Designing a nanobody against a winged helix-turn-helix regulator

The target is a winged helix-turn-helix transcriptional regulator from Bacteroidota, possibly a single domain of the full protein.

Target sequence: MAMIMEIIGGKWKPCLIHNIWHGHRRPSELQRLNPKASRRVLYQQLQELEEHGIIERVVYPVLPPKVEYFLTELGNSLLPVISVMDEWGAQYLSNPSKQPLLSKEV

Starting nanobody: QVQLVESGGGLVQAGGSLRLSCAASGSIFSIYVMGWYRQAPGKERELVAAINDRGDSTYYADSVKGRFTISRDNAKNTVYLQMNSLKPEDTAVYYCAAYEYFTEVLYWGQGTQVTVSS

Structure prediction before any mutation:
């Protein structure tokens, strides 16, 4: 458990892996899908995923510059884990009476 | 919002050197692609040099290659343009620019005048 949390342990990292898997590869797309995350935190967590070999950053030699992220083979191997996390979270959210922290009014 | 302030412009004789600085404030500098543009009277603004967010990739216009060097110091939130072997054709207003990948917004400084006399 401690080892996998070193790799995917970050508030946005599972979401970013999931977003990239679904074809959202540009930093602007990832920010739009994660509007509560600061740009600094997304930049840092994307860098950490890259350093762990989960994603690759591709810089295109165009003006203005273009950057895309892709899952590596290792990153793809995490998808079953991310999927189970997502399924559990979806069922938890469907029962708000058991989630006082998430039951805040709008 | 990033605010960009250029400095280091002035009058210099041909063959001389100037170093432009651009200080960034109000946002996280390390997430920007930084660049220098210039605009001579009666001409369109042109990209002169750029440096990526990590500082490991640079671009130079053909007209300045070998004479100009762009660099950045992320600890000081500053980008530099070292201009050597200056020519009268380099006379222009030089603008610092910042491009952010996450918003795809391009920010501009107010410019600094560089004048190269023959």
């Amino acid at each position: 458990m401690a080892m996998i949390m070193e790799i995917i342990g970050g508030k946005w990292k599972p979401c970013l892996i999931h977003n990239i898997w679904h074809g959202h590869r540009r930093p602007s797309e990832l920010q739009r899908l994660n509007p509560k995350a600061s740009r600094r935190v997304l930049y840092q967590q994307l860098q950490e995923l890259e350093e762990h070999g989960i994603i690759e950053r591709v810089v295109y030699p165009v003006l203005p510059p273009k950057v895309e992220y892709f899952l590596t083979e290792l990153g793809n191997s995490l998808l079953p884990v991310i999927s189970v996390m997502d399924e559990w979270g979806a069922q938890y959210l469907s029962n708000p009476s058991k989630q006082p922290l998430l039951s805040k009014e709008v | 919002q990033v605010q960009l302030v250029e400095s280091g412009g002035g009058l210099v004789q041909a063959g001389g050197s100037l170093r432009l600085s651009c200080a960034a404030s109000g946002s996280i500098f390390s997430i920007y692609v930084m660049g220098w543009y210039r605009q001579a009277p009666g001409k369109e603004r042109e990209l002169v040099a750029a440096i990526n967010d990590r500082g490991d990739s640079t671009y130079y216009a053909d007209s300045v290659k070998g004479r100009f060097t762009i660099s950045r110091d992320n600890a000081k939130n500053t980008v530099y343009l070292q201009m050597n072997s200056l020519k009268p054709e380099d006379t222009a207003v030089y603008y610092c620019a910042a491009y952010e990948y996450f918003t795809e917004v391009l920010y501009w400084g107010q410019g600094t005048q560089v004048t190269v006399s023959s």

The site spans helical residues such as R39, R40 and Y43, strands bearing R57, V59 and V67, and the loop from P61 to P65. Numbering is sequential along each chain, without an antibody scheme. All structures and binding effects here are model predictions, and none should be taken as an experimental result. Each round mutates the parent sequence, meaning the best binder so far, and is compared with it.

Good or bad for predicted binding: Y32R with Y101K? Very bad. In the parent, binder Y32 in CDR1 has no steady contact, while Y101 in CDR3 packs against target P27, P65 and V67. The variant cannot be placed with confidence. Putting a charge on that nonpolar patch may be costly, but either mutation could be responsible.

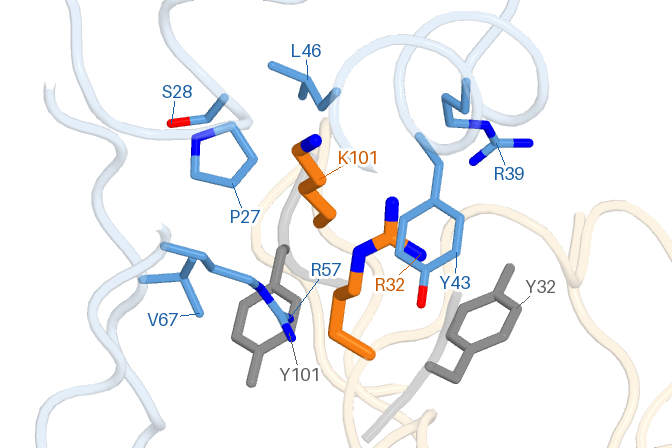
Y32R and Y101K are overlaid on the earlier pose near target P27, R39 and V67, with old side chains gray, new ones orange and target residues blue. Here and below, any dashes link polar atoms that lie close in one sampled model; some don't hold up in repeat predictions, and the text doesn't count them.

In the model, does Y101F with F102Q tighten or loosen the complex? It loosens it, and no reliable pose emerges. Binder F102 in CDR3 normally lies against target P27, R39, L42, Y43 and L46. Polar glutamine probably suits this largely hydrophobic surface poorly, though the loss of the Y101 hydroxyl may also matter.

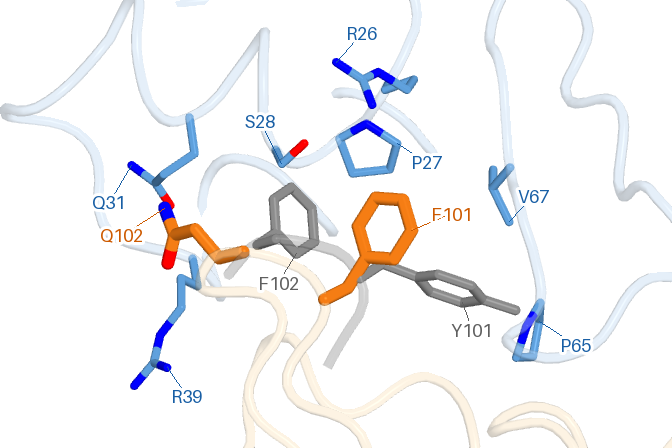
Y101F and F102Q are overlaid on the earlier pose near target P27, R39 and P65.

After E104Y, is the binder predicted to attach better than before? No, far less well. Binder E104 in CDR3 forms a salt bridge with target R26 and both touches and hydrogen-bonds to S28. With tyrosine the binding mode is uncertain, suggesting that this polar spot prefers a carboxylate to a bulky ring.

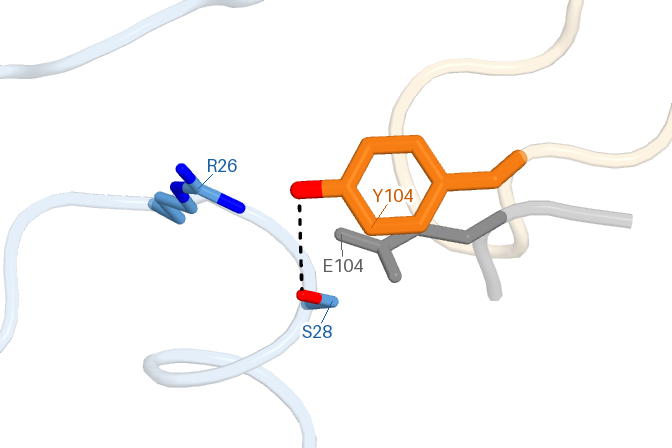
E104Y is shown with target R26 and S28.

Assume D53P and R54K are introduced. Is binding predicted to drop? Yes, sharply, with no dependable pose. In CDR2, binder D53 hydrogen-bonds to target Y43 and pairs with R57, while binder R54 forms a salt bridge with target E50. Lysine keeps its charge, but proline removes the acid and constrains the backbone, making it the likelier, though unproven, cause.

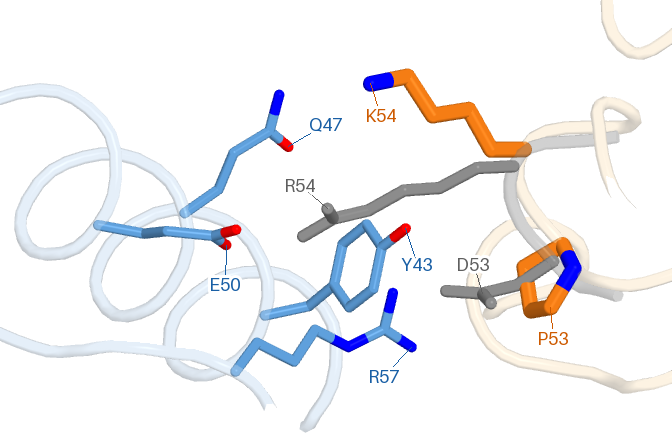
D53P and R54K are overlaid on the earlier pose near target Y43, E50 and R57.

Good or bad for modelled binding: Y101F with E104Y? Very bad, and again the binder's position is unresolved. E104Y alone already brings a large loss, presumably by disturbing the contacts with target R26 and S28, so we learn little about phenylalanine at binder position 101.

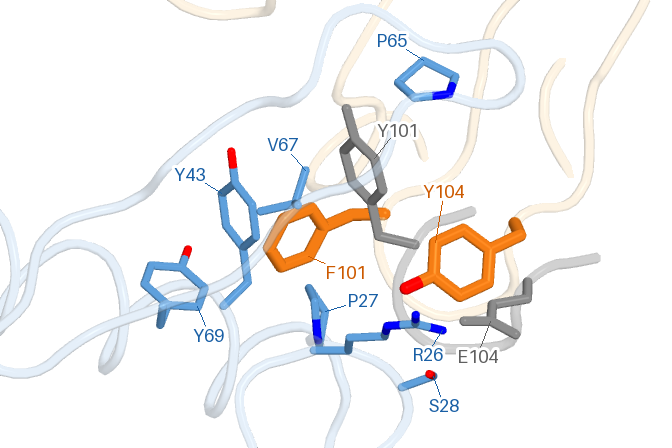
Y101F and E104Y are shown with target R26, P27, S28, P65 and V67.

Does V33I with F102V tighten or loosen the computed complex? It loosens it, leaving no trustworthy pose. Binder V33 in CDR1 rests on target P65, where isoleucine adds bulk. Valine at 102 is hydrophobic but probably too short to cover target L42, Y43 and L46. The two effects cannot be separated.

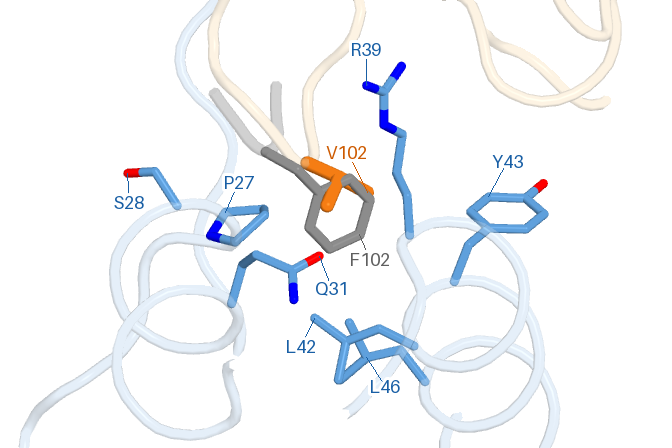
F102V is shown with target P27, R39, L42, Y43 and L46.

Would you expect the binder to attach better after E100D? Yes, the model says it does. The shorter acid in CDR3 keeps the salt bridge to target R39 but stops packing against it, and binder E104 loses its salt bridge to target R26. These contacts do not explain the gain, although a less flexible side chain may be cheaper to hold in place. E100D joins the parent sequence.

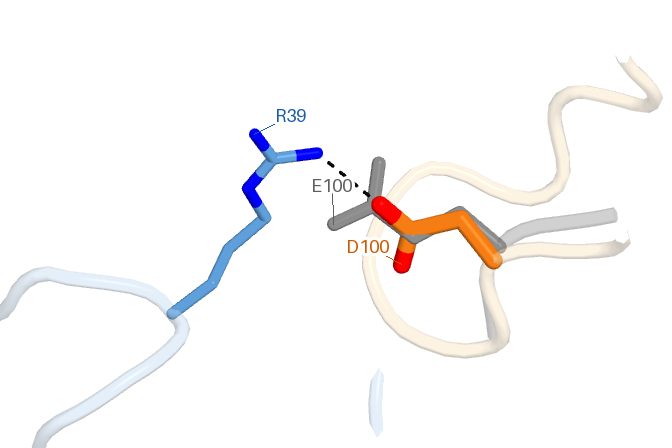
E100D is shown with target R39.

Assume I28T and S30N are introduced. Is binding predicted to drop? No, it is predicted to rise. In CDR1, binder I28 packs on target R40, whereas T28 only grazes R39 and R40. Position 30 keeps its backbone hydrogen bond to target Y43, and binder D100 now packs against R39. The loop may be settling more comfortably, but neither mutation can be credited alone. Both are carried forward.

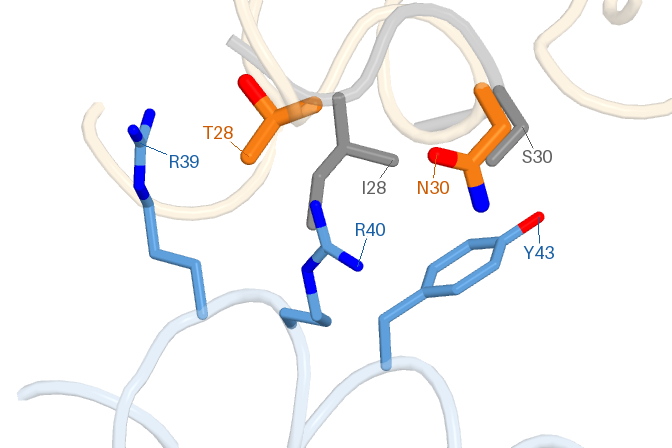
I28T and S30N are shown with target R39, R40 and Y43.

Good or bad for predicted binding: V33A with S57F? Good. Binder A33 still touches target P65, as valine does. In CDR2, binder S57 hardly reaches target V59, but F57 packs on both V59 and P61. Covering that nonpolar surface plausibly helps, though alanine may contribute too. Both enter the parent sequence.

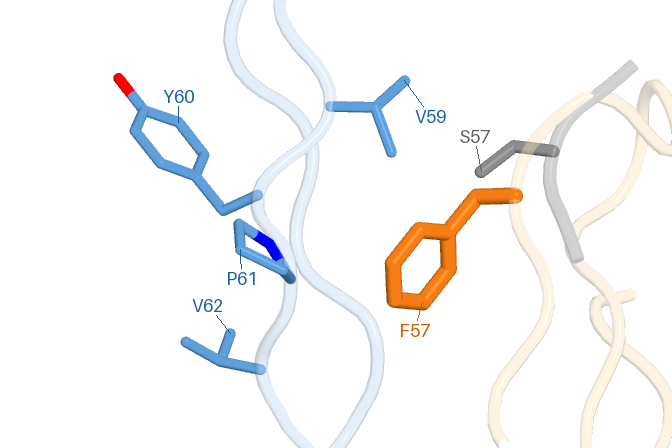
S57F is shown with target V59, Y60, P61 and V62.

In the model, does I31H tighten or loosen the complex? It loosens it greatly. Binder I31 in CDR1 packs against target Y43, and histidine touches R40 as well as Y43. Extra contact is evidently no guarantee of a gain: a polar ring beside an arginine may fit less well than a branched hydrocarbon.

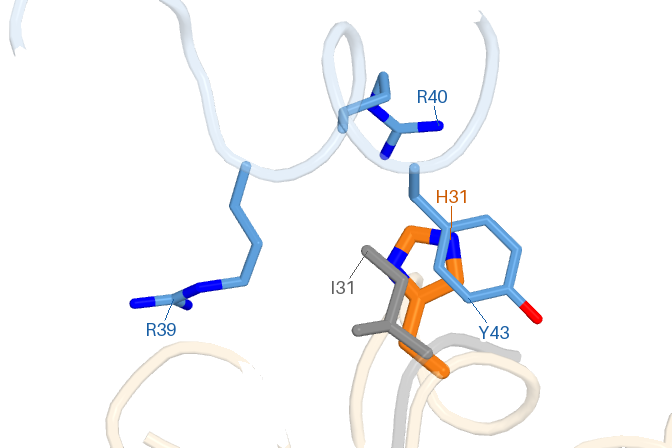
I31H is shown with target R39, R40 and Y43.

With I31F and F102Q, is the binder predicted to attach better? No, much less well, and the model cannot settle on a pose. The replaced binder residues both pack on target Y43, and F102 also covers the surface around L42 and L46, now including Q31. Either mutation could disrupt that fit, and both have counterparts in earlier losses.

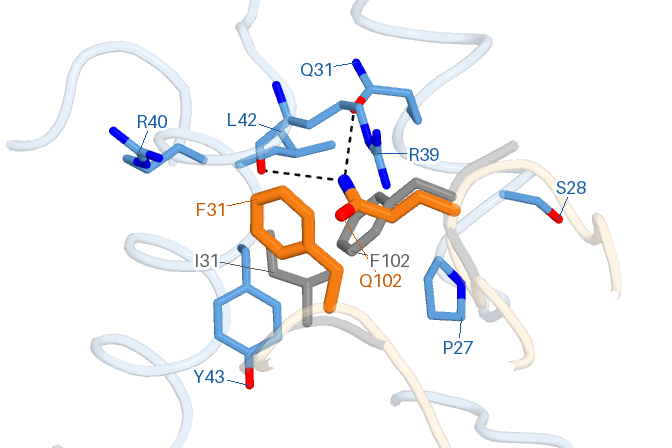
I31F and F102Q are shown with target P27, R39, R40, L42 and Y43.

Assume F57D is introduced. Is binding predicted to drop? Yes, it is. The binder's ring lies on target V59 and P61, whereas aspartate merely brushes V59. Binder E104 regains its salt bridge to target R26, yet the design still loses ground. This single mutation supports the idea that F57 helps through nonpolar packing.

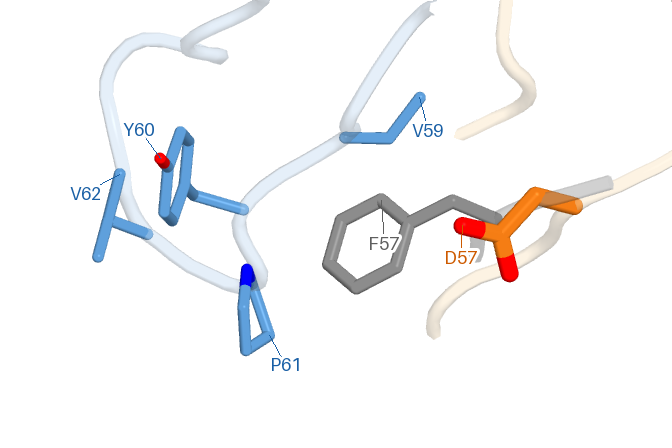
F57D is shown with target V59, Y60, P61 and V62.

Good or bad for computed binding: T103R? Neither. Binder T103 in CDR3 makes only glancing contact with target R39. Arginine packs against it but brings two positive charges together, and the effects may cancel. The parent sequence keeps threonine.

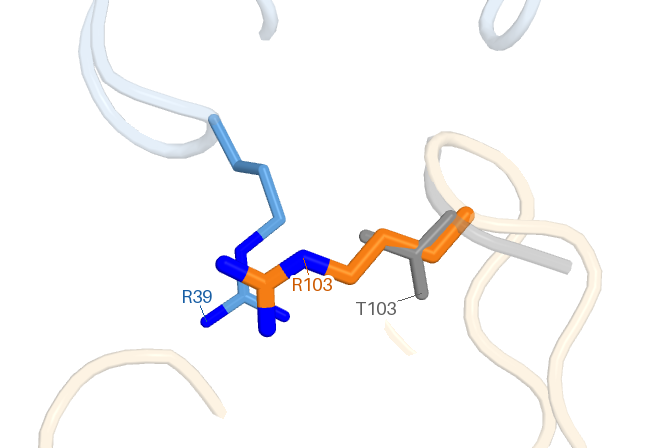
T103R is shown with target R39.

Does Y59L with D100Y tighten or loosen the modelled complex? It loosens it considerably, and the pose becomes unreliable. Binder Y59 in CDR2 packs on target L63, and D100 pairs with target R39. Tyrosine cannot make that salt bridge, a likely cost, although the smaller leucine may share the blame.

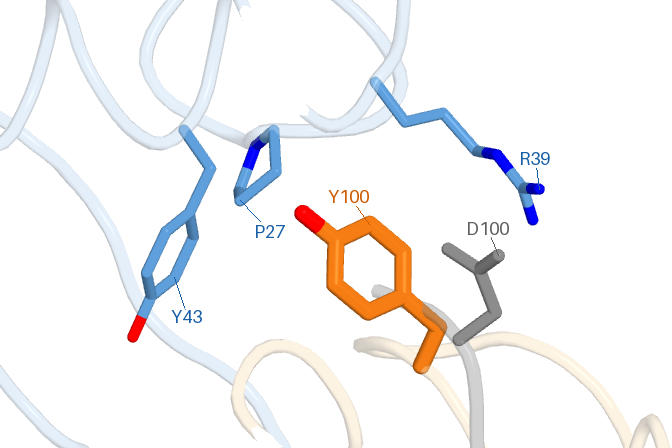
D100Y is overlaid on the earlier pose near target P27, R39 and Y43.

After F57M and D100K, is the binder predicted to attach better? No, far less well, with no convincing placement. Methionine replaces the ring that covers target V59 and P61, and lysine puts a positive charge where the binder pairs with target R39. Repulsion is a reasonable explanation, though this pair does not isolate it.

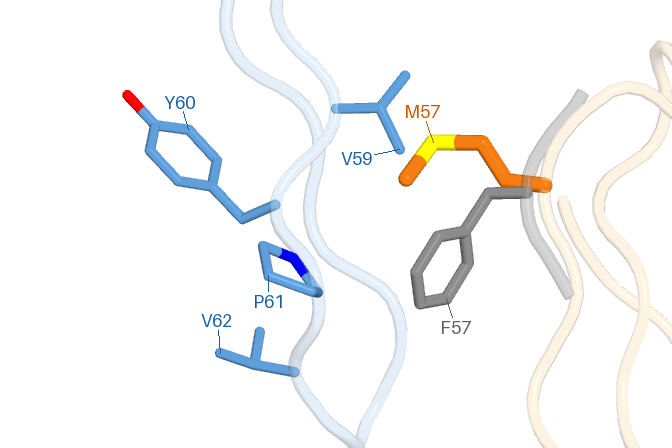
F57M is overlaid on the earlier pose near target V59, Y60, P61 and V62.

Assume F57T and Y101W are introduced. Is binding predicted to drop? Yes, steeply. Binder W101 retains the tyrosine's packing on target P27, P65 and V67 and its backbone hydrogen bond to S28. However, binder T57 makes no lasting contact, and A33 comes away from target P65. Lost packing fits the result, but the larger tryptophan could also be shifting the binder.

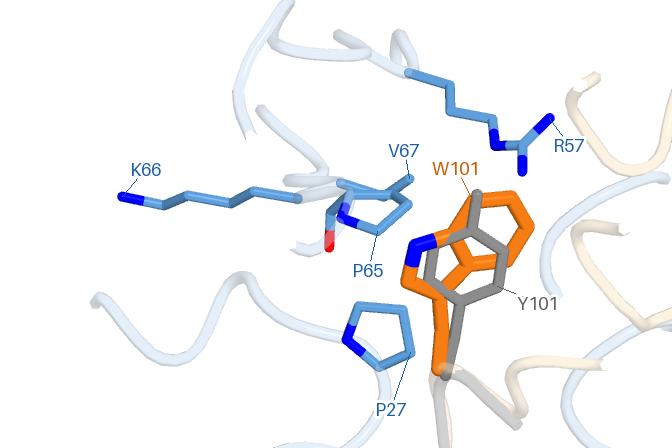
Y101W is shown with target P27, R57, P65, K66 and V67.

Good or bad for predicted binding: N30F with N52F? Good. In CDR1, binder position 30 trades its backbone hydrogen bond to target Y43 for packing on R40 and Y43. In CDR2, N52 only skims target R57 and V59, whereas F52 packs on V59 and P65. Binder E104 also recovers its salt bridge to target R26. Either ring, or both, may help by burying more surface, and both are kept.

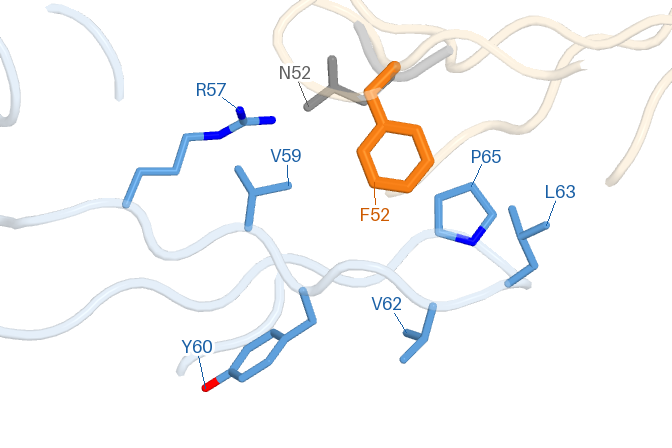
N52F is shown with target R57, V59, L63 and P65.

This design is the best overall. It carries I28T, S30F, V33A, N52F, S57F and E100D, has a confidently modelled interface, and is predicted to bind far better than the starting nanobody.

Final sequence: QVQLVESGGGLVQAGGSLRLSCAASGSTFFIYAMGWYRQAPGKERELVAAIFDRGDFTYYADSVKGRFTISRDNAKNTVYLQMNSLKPEDTAVYYCAAYDYFTEVLYWGQGTQVTVSS

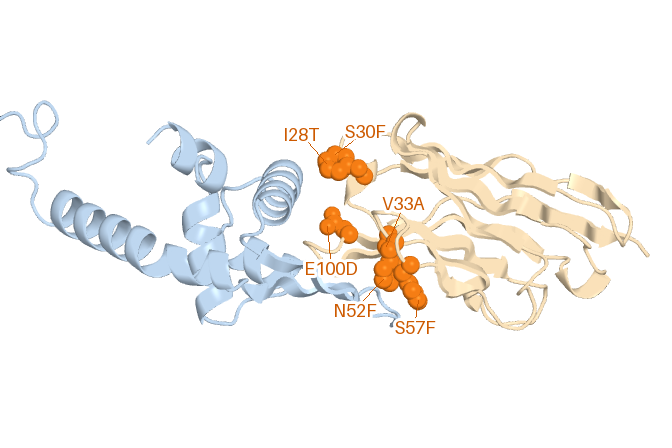
The final complex shows the target in pale blue, the binder in pale orange and side chains that differ from the start as orange spheres.

For this target, the predictions favor nonpolar cover, mostly from aromatic rings. Binder F102 lies over target L42, Y43 and L46, and Y101 over P27, P65 and V67. Binder F30 and the branched I31 meet target Y43. Along target V59 to P65, the favored design places F52, F57, Y59, Y99, the small A33 and framework L47. Of all these, only I31 and F57 are tested by single mutations, so support for the rest is less direct.

The predictions also favor acids facing the target's arginines: binder D100 at R39, where aspartate beats glutamate, D53 at R57, and E104 beside R26 and S28, although that last salt bridge comes and goes. Binder R54 complements target E50. They argue against histidine at binder position 31, aspartate at 57 and tyrosine at 104, and, on the evidence of paired mutations, against shrinking F102 or removing the acids at 53 and 100.